# Fitting a nanobody to a helical site on Whirlin

How does a protein grip a surface where greasy side chains lie among charged ones? Covering hydrophobic groups is usually favorable, but covering a carboxylate strips away water that other partners must replace. This largely helical site on Whirlin, from Apocrita, poses both tasks at once.

Target sequence: MHTVSAATAAMVEEKARVVLARSERAALSQLLADYRTRRMTIEELVVSLGDLLNTHEKLTLLTELRELVDSKDRAAFDDLVYRPRVAMARVCFE

Starting nanobody (VHH): EVQLVESGGGLVQPGGSLRLSCAASGFTLSFYFLSWVRQAPGKGLEWIGRISLSGNTEYNPSLQSLVTISRDNSKNTLYLQMNSLRAEDTATYYCARGPSGRREYLAYWGQGTTVTVSS

All structures and binding outcomes here come from computation, and none has been measured. Residues are numbered sequentially along each chain, not by an antibody convention. Each step makes one mutation in the template, the best binder so far, and is compared with it. CDR1, CDR2 and CDR3 are the binder's three variable loops.

## The CDR1 tyrosine and the neighboring loops

The binder's Tyr32, in CDR1, lies against target Leu31, Asp34 and Met40 and hydrogen-bonds to Asp34. What does Tyr32→Ser do?

Result: Predicted affinity falls, and Tyr32 stays. The variant has no reliable modelled pose. Serine keeps a hydroxyl but probably lacks the reach and packing surface of the ring.

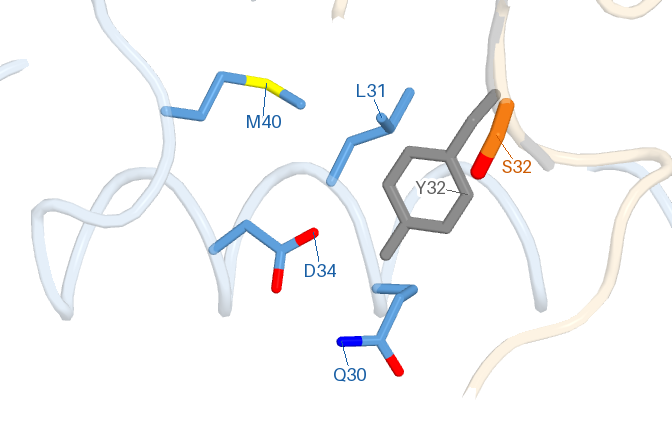
Tyr32→Ser laid onto the earlier pose near target Leu31, Asp34 and Met40, with the old side chain gray, the new one orange and target residues blue. Only one of the repeated predictions is pictured each time, with dashes for its possible hydrogen bonds; a bond that most other predictions lack is treated as absent in the text.

Gly101, in CDR3, only grazes target Cys92. How does Gly101→Arg fare?

Result: Predicted affinity rises, and this variant becomes the template. Arg101 makes no lasting contact at this step, and the binder's Tyr105 loses its hydrogen bond and packing with target Glu43, so the contacts do not explain the gain.

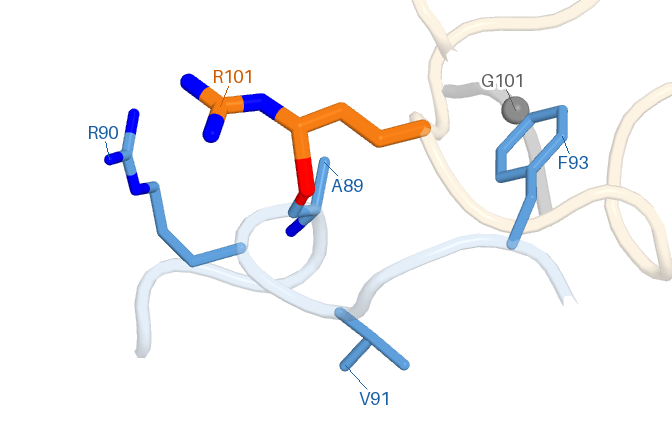
Gly101→Arg near target Arg90, Val91 and Phe93, with the old binder laid onto the new pose.

Arg50, in CDR2, has no steady partner on the target. What follows from Arg50→Gly?

Result: Predicted affinity is far lower, and the binder cannot be placed with confidence. Arg50 is kept. It may support the loop's shape, which flexible glycine could loosen.

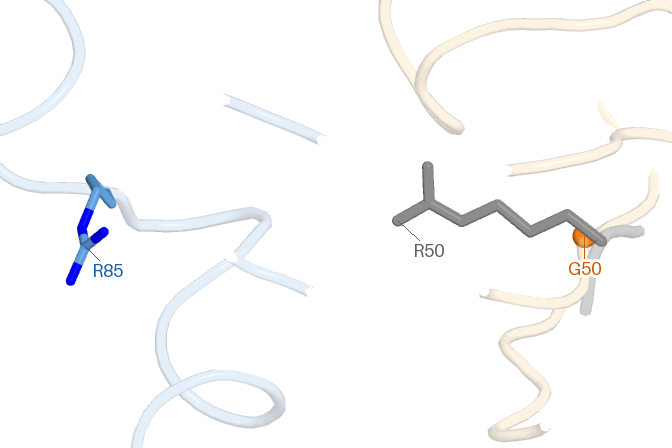
Arg50→Gly, shown with target Arg85.

Back in CDR1, Tyr32 offers its ring to target Leu31, Asp34 and Met40 and its hydroxyl to Asp34. What happens with an amide, Tyr32→Asn?

Result: Predicted affinity falls steeply, leaving no dependable pose, and the template stands. Asparagine can form hydrogen bonds, but like serine it is probably too short and polar to replace the ring.

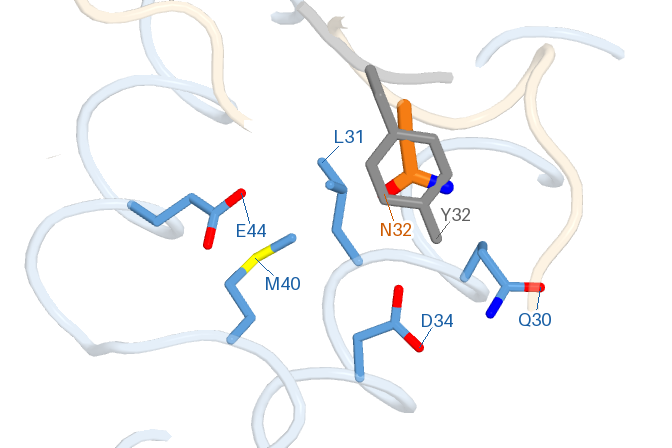
Tyr32→Asn among target Leu31, Asp34, Met40 and Glu44.

## CDR3 and the target's loops

Arg97, at the base of CDR3, brushes target Asp34. What is the effect of Arg97→Asn?

Result: Predicted affinity is much lower and the pose uncertain, so Arg97 remains. So light a contact hardly explains this, though arginine may brace the loop or complement nearby acids.

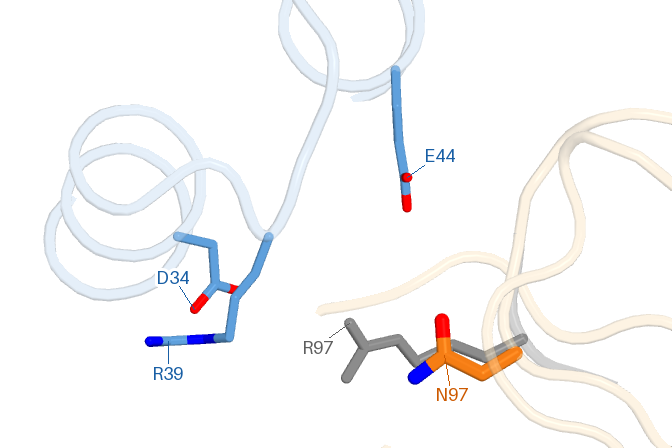
Arg97→Asn laid onto the earlier pose, with target Asp34, Arg39 and Glu44.

The binder's Arg101 holds no persistent contact with the target. How does Arg101→Tyr compare?

Result: Predicted affinity falls sharply, with no convincing pose, and Arg101 stays. Since arginine outranks both glycine and tyrosine, its charge or flexible reach may matter more than bulk.

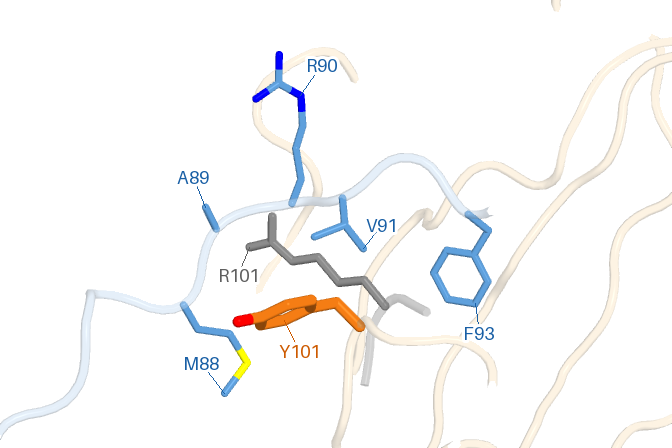
Arg101→Tyr beside target Met88, Arg90, Val91 and Phe93.

Ala107, late in CDR3, has no regular contact with the target. What does Ala107→Arg bring?

Result: Predicted affinity is higher, and Arg107 joins the template. It forms a salt bridge with target Glu44 and a hydrogen bond to the backbone of target Arg39. The long, positive side chain seems to reach partners that alanine cannot.

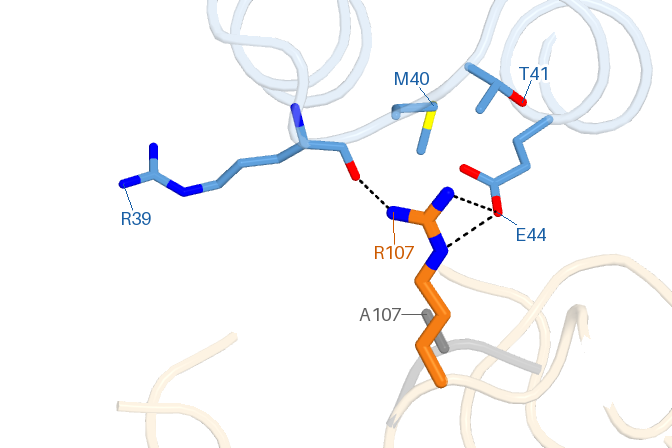
Ala107→Arg with target Arg39, Met40, Thr41 and Glu44.

The binder's Arg102 pairs with target Glu94 in the starting design but has no stable contact in the present template. What comes of Arg102→Tyr?

Result: Predicted affinity falls, so Arg102 is retained. Tyrosine rests against target Cys92 and hydrogen-bonds to its backbone, yet these contacts may not repay the loss of positive charge near Glu94.

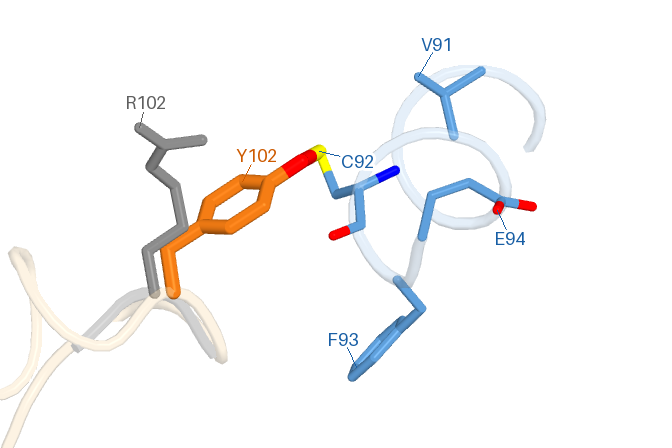
Arg102→Tyr beside target Cys92, Phe93 and Glu94.

## CDR2 and CDR1 along the helices

Ser54, in CDR2, hydrogen-bonds to target Asp51 through both backbone and side chain. Where does Ser54→Tyr lead?

Result: Predicted affinity is far lower, no trustworthy pose emerges, and serine stays. A bulky ring probably cannot put its hydroxyl where serine does, and may crowd the loop away from Asp51.

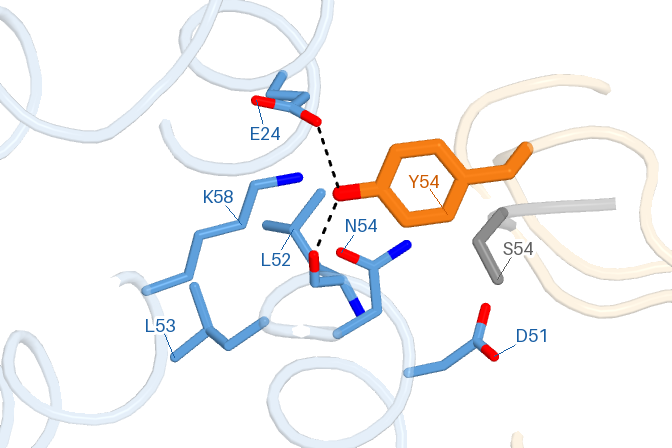
Ser54→Tyr with target Glu24, Asp51, Leu52 and Lys58.

The binder's Leu34, in CDR1, makes no sustained contact with the target. What does Leu34→Met do?

Result: Predicted affinity is about the same, and the template keeps leucine. Methionine finds no partner either, and the binder's Leu53 stops packing against target Asp51 at no evident cost. The two hydrophobic side chains probably fill a similar role.

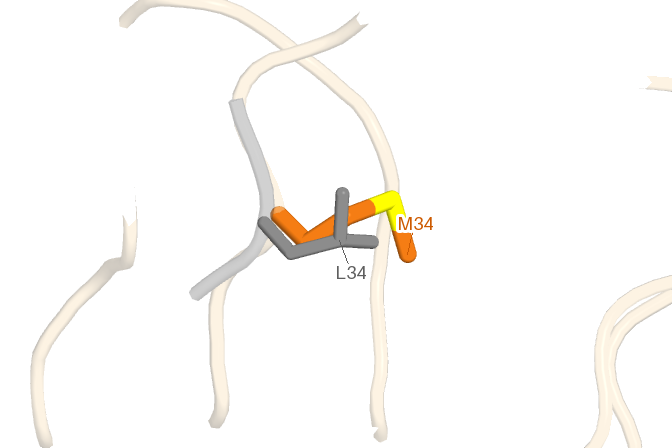
Leu34→Met, with no target residue near enough to draw.

Ser52, in CDR2, hydrogen-bonds to target Asp51. How does Ser52→Asp fare?

Result: Predicted affinity falls a long way, and the mutation is dropped. The pose is unresolved, but replacing a hydrogen-bond donor with a carboxylate likely sets two negative charges against each other.

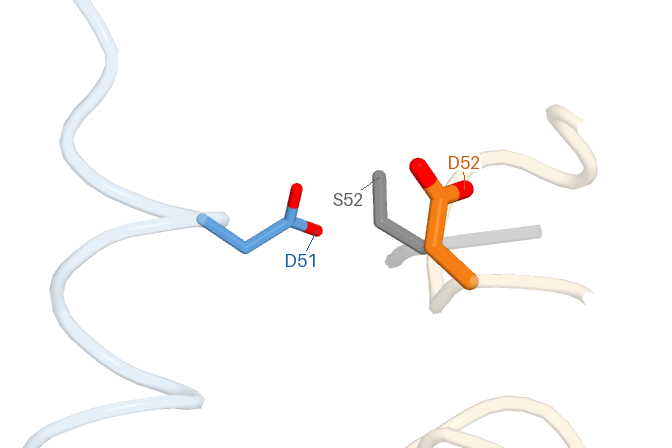
Ser52→Asp beside target Asp51.

Phe31, in CDR1, covers target Ala26, Ala27 and Gln30. What happens when Phe31→Tyr adds a hydroxyl?

Result: Predicted affinity is lower, and Phe31 remains. Tyrosine touches the same three residues, so the contacts give no clear reason. Its hydroxyl may shed water without gaining a partner.

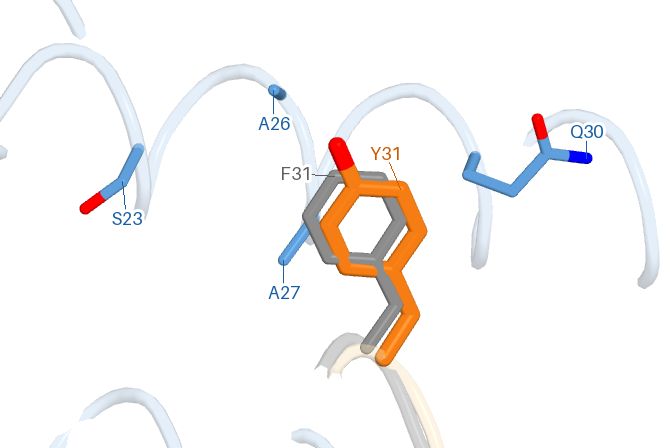
Phe31→Tyr against target Ser23, Ala26, Ala27 and Gln30.

## Around the target's Phe93 and across the helical face

Leu106, in CDR3, does not consistently touch the target. What follows from Leu106→Met?

Result: Predicted affinity holds roughly level, and leucine is kept. Methionine does meet target Phe93, but the cost of ordering its flexible side chain may offset that contact.

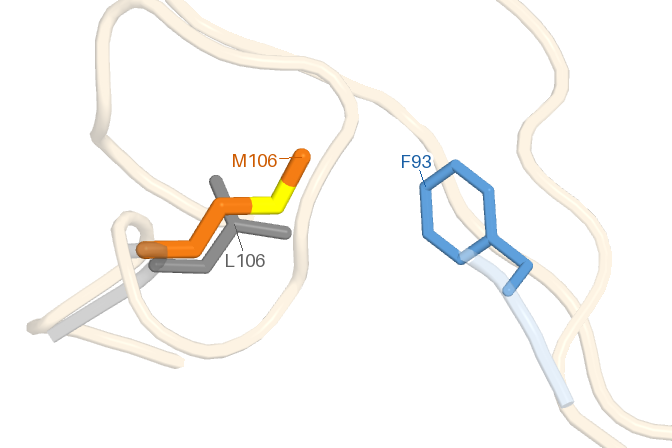
Leu106→Met beside target Phe93.

The binder's Leu53, in CDR2, nestles against target Ser48 and Asp51, with a backbone hydrogen bond to Asp51. How does Leu53→Asn compare?

Result: Predicted affinity is much lower, without a credible pose, so Leu53 stays. Asparagine is similar in size and offers the same backbone, which suggests that leucine's nonpolar surface matters.

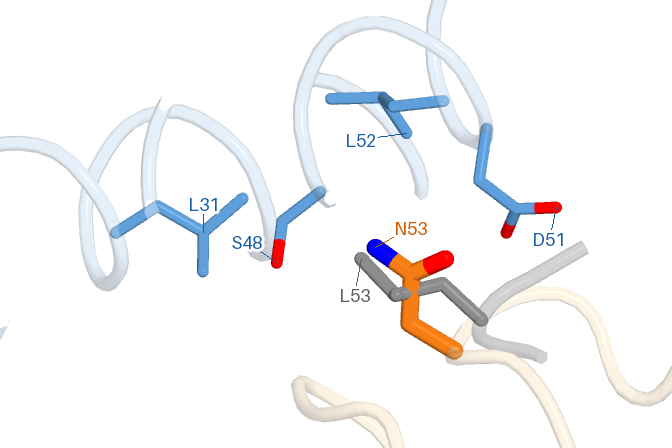
Leu53→Asn among target Leu31, Ser48, Asp51 and Leu52.

In the template carrying Arg107, Tyr32 contacts target Leu31 and Met40 and hydrogen-bonds to Asp34. What does Tyr32→Asn do in this setting?

Result: Again predicted affinity falls steeply, the placement is uncertain, and tyrosine is retained. The added salt bridge elsewhere apparently cannot make up for losing the ring.

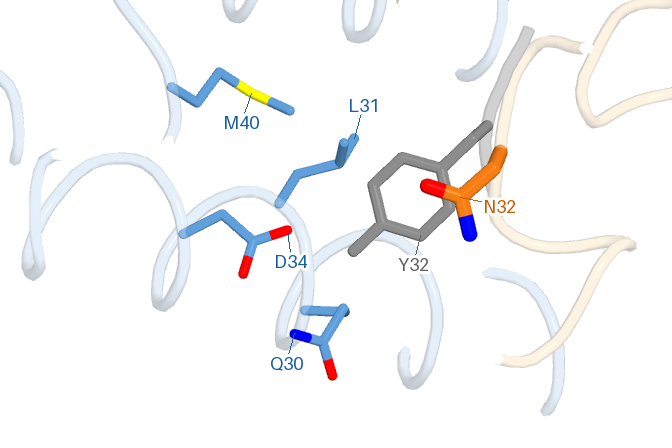
Tyr32→Asn with target Gln30, Leu31, Asp34 and Met40.

Glu58, in CDR2, lacks a steady target partner. What comes of removing its charge with Glu58→Gln?

Result: Predicted affinity is essentially unchanged, and the template keeps Glu58. Glutamine also finds no partner, so this charge appears to matter little.

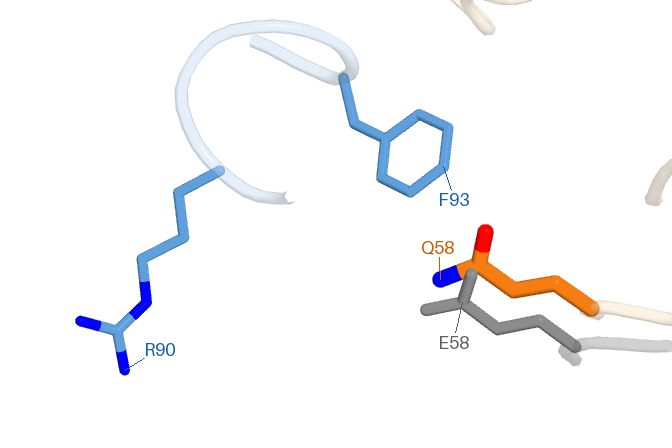
Glu58→Gln with target Arg90 and Phe93.

Arg103, in CDR3, likewise makes no lasting contact with the target. What is the effect of Arg103→Val?

Result: Predicted affinity rises greatly, and Val103 enters the template. Valine has no steady contact either, so direct contacts do not explain the gain. A short, branched side chain might favor a loop shape that presents its neighbors better.

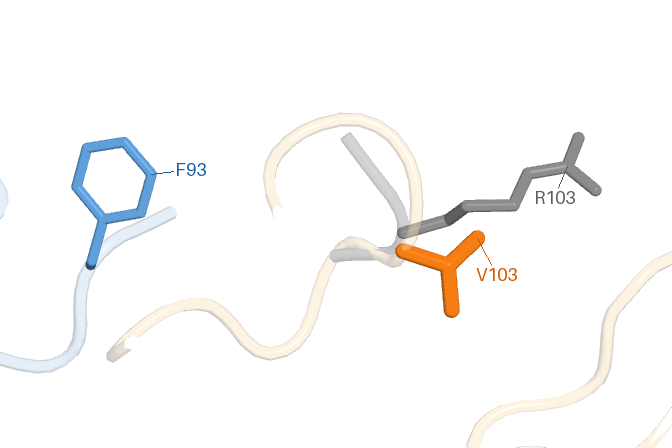
Arg103→Val with target Phe93.

## The whole interface

The best design overall combines Gly101→Arg, Ala107→Arg and Arg103→Val. Its predicted affinity is far higher than that of the starting design, and its interface is modelled with confidence.

Final sequence: EVQLVESGGGLVQPGGSLRLSCAASGFTLSFYFLSWVRQAPGKGLEWIGRISLSGNTEYNPSLQSLVTISRDNSKNTLYLQMNSLRAEDTATYYCARGPSRRVEYLRYWGQGTTVTVSS

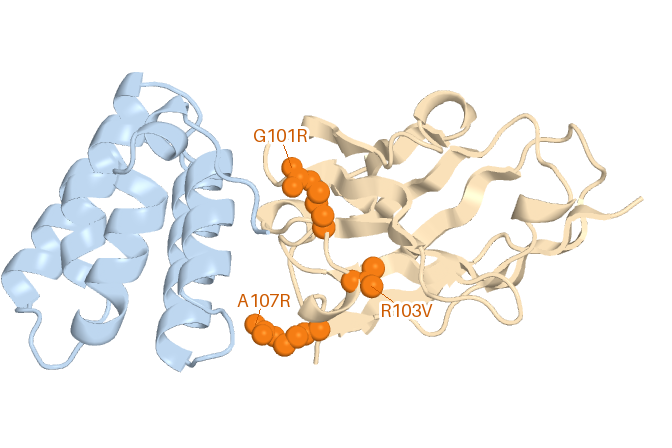
The final complex, with the target pale blue, the binder pale orange and side chains that differ from the start as orange spheres.

Along the helices, the predictions favor aromatic rings in CDR1: Phe31 over target Ala26, Ala27 and Gln30, and Tyr32 against target Leu31 and Met40, with a hydrogen bond to Asp34. In CDR2 they favor small hydrogen-bond donors, Ser52 and Ser54, around target Asp51, with hydrophobic Leu53 between them. The binder's Phe33 and Pro99 both meet target Val47, though no step tests them.

In CDR3, they favor Arg107 paired with target Glu44, arginines at 101 and 102, and valine over arginine at 103. In the final model, Arg101 touches target Cys92 and forms a salt bridge with Glu94, Arg102 lies against that same glutamate, and the binder's Ser100 and Tyr105 contact target Phe93.

The predictions argue against small polar replacements at binder positions 32 and 53, an acid at 52, and tyrosine at 31, 54, 101 or 102. They also favor keeping Arg50 and Arg97, even though these side chains make little direct contact with the target.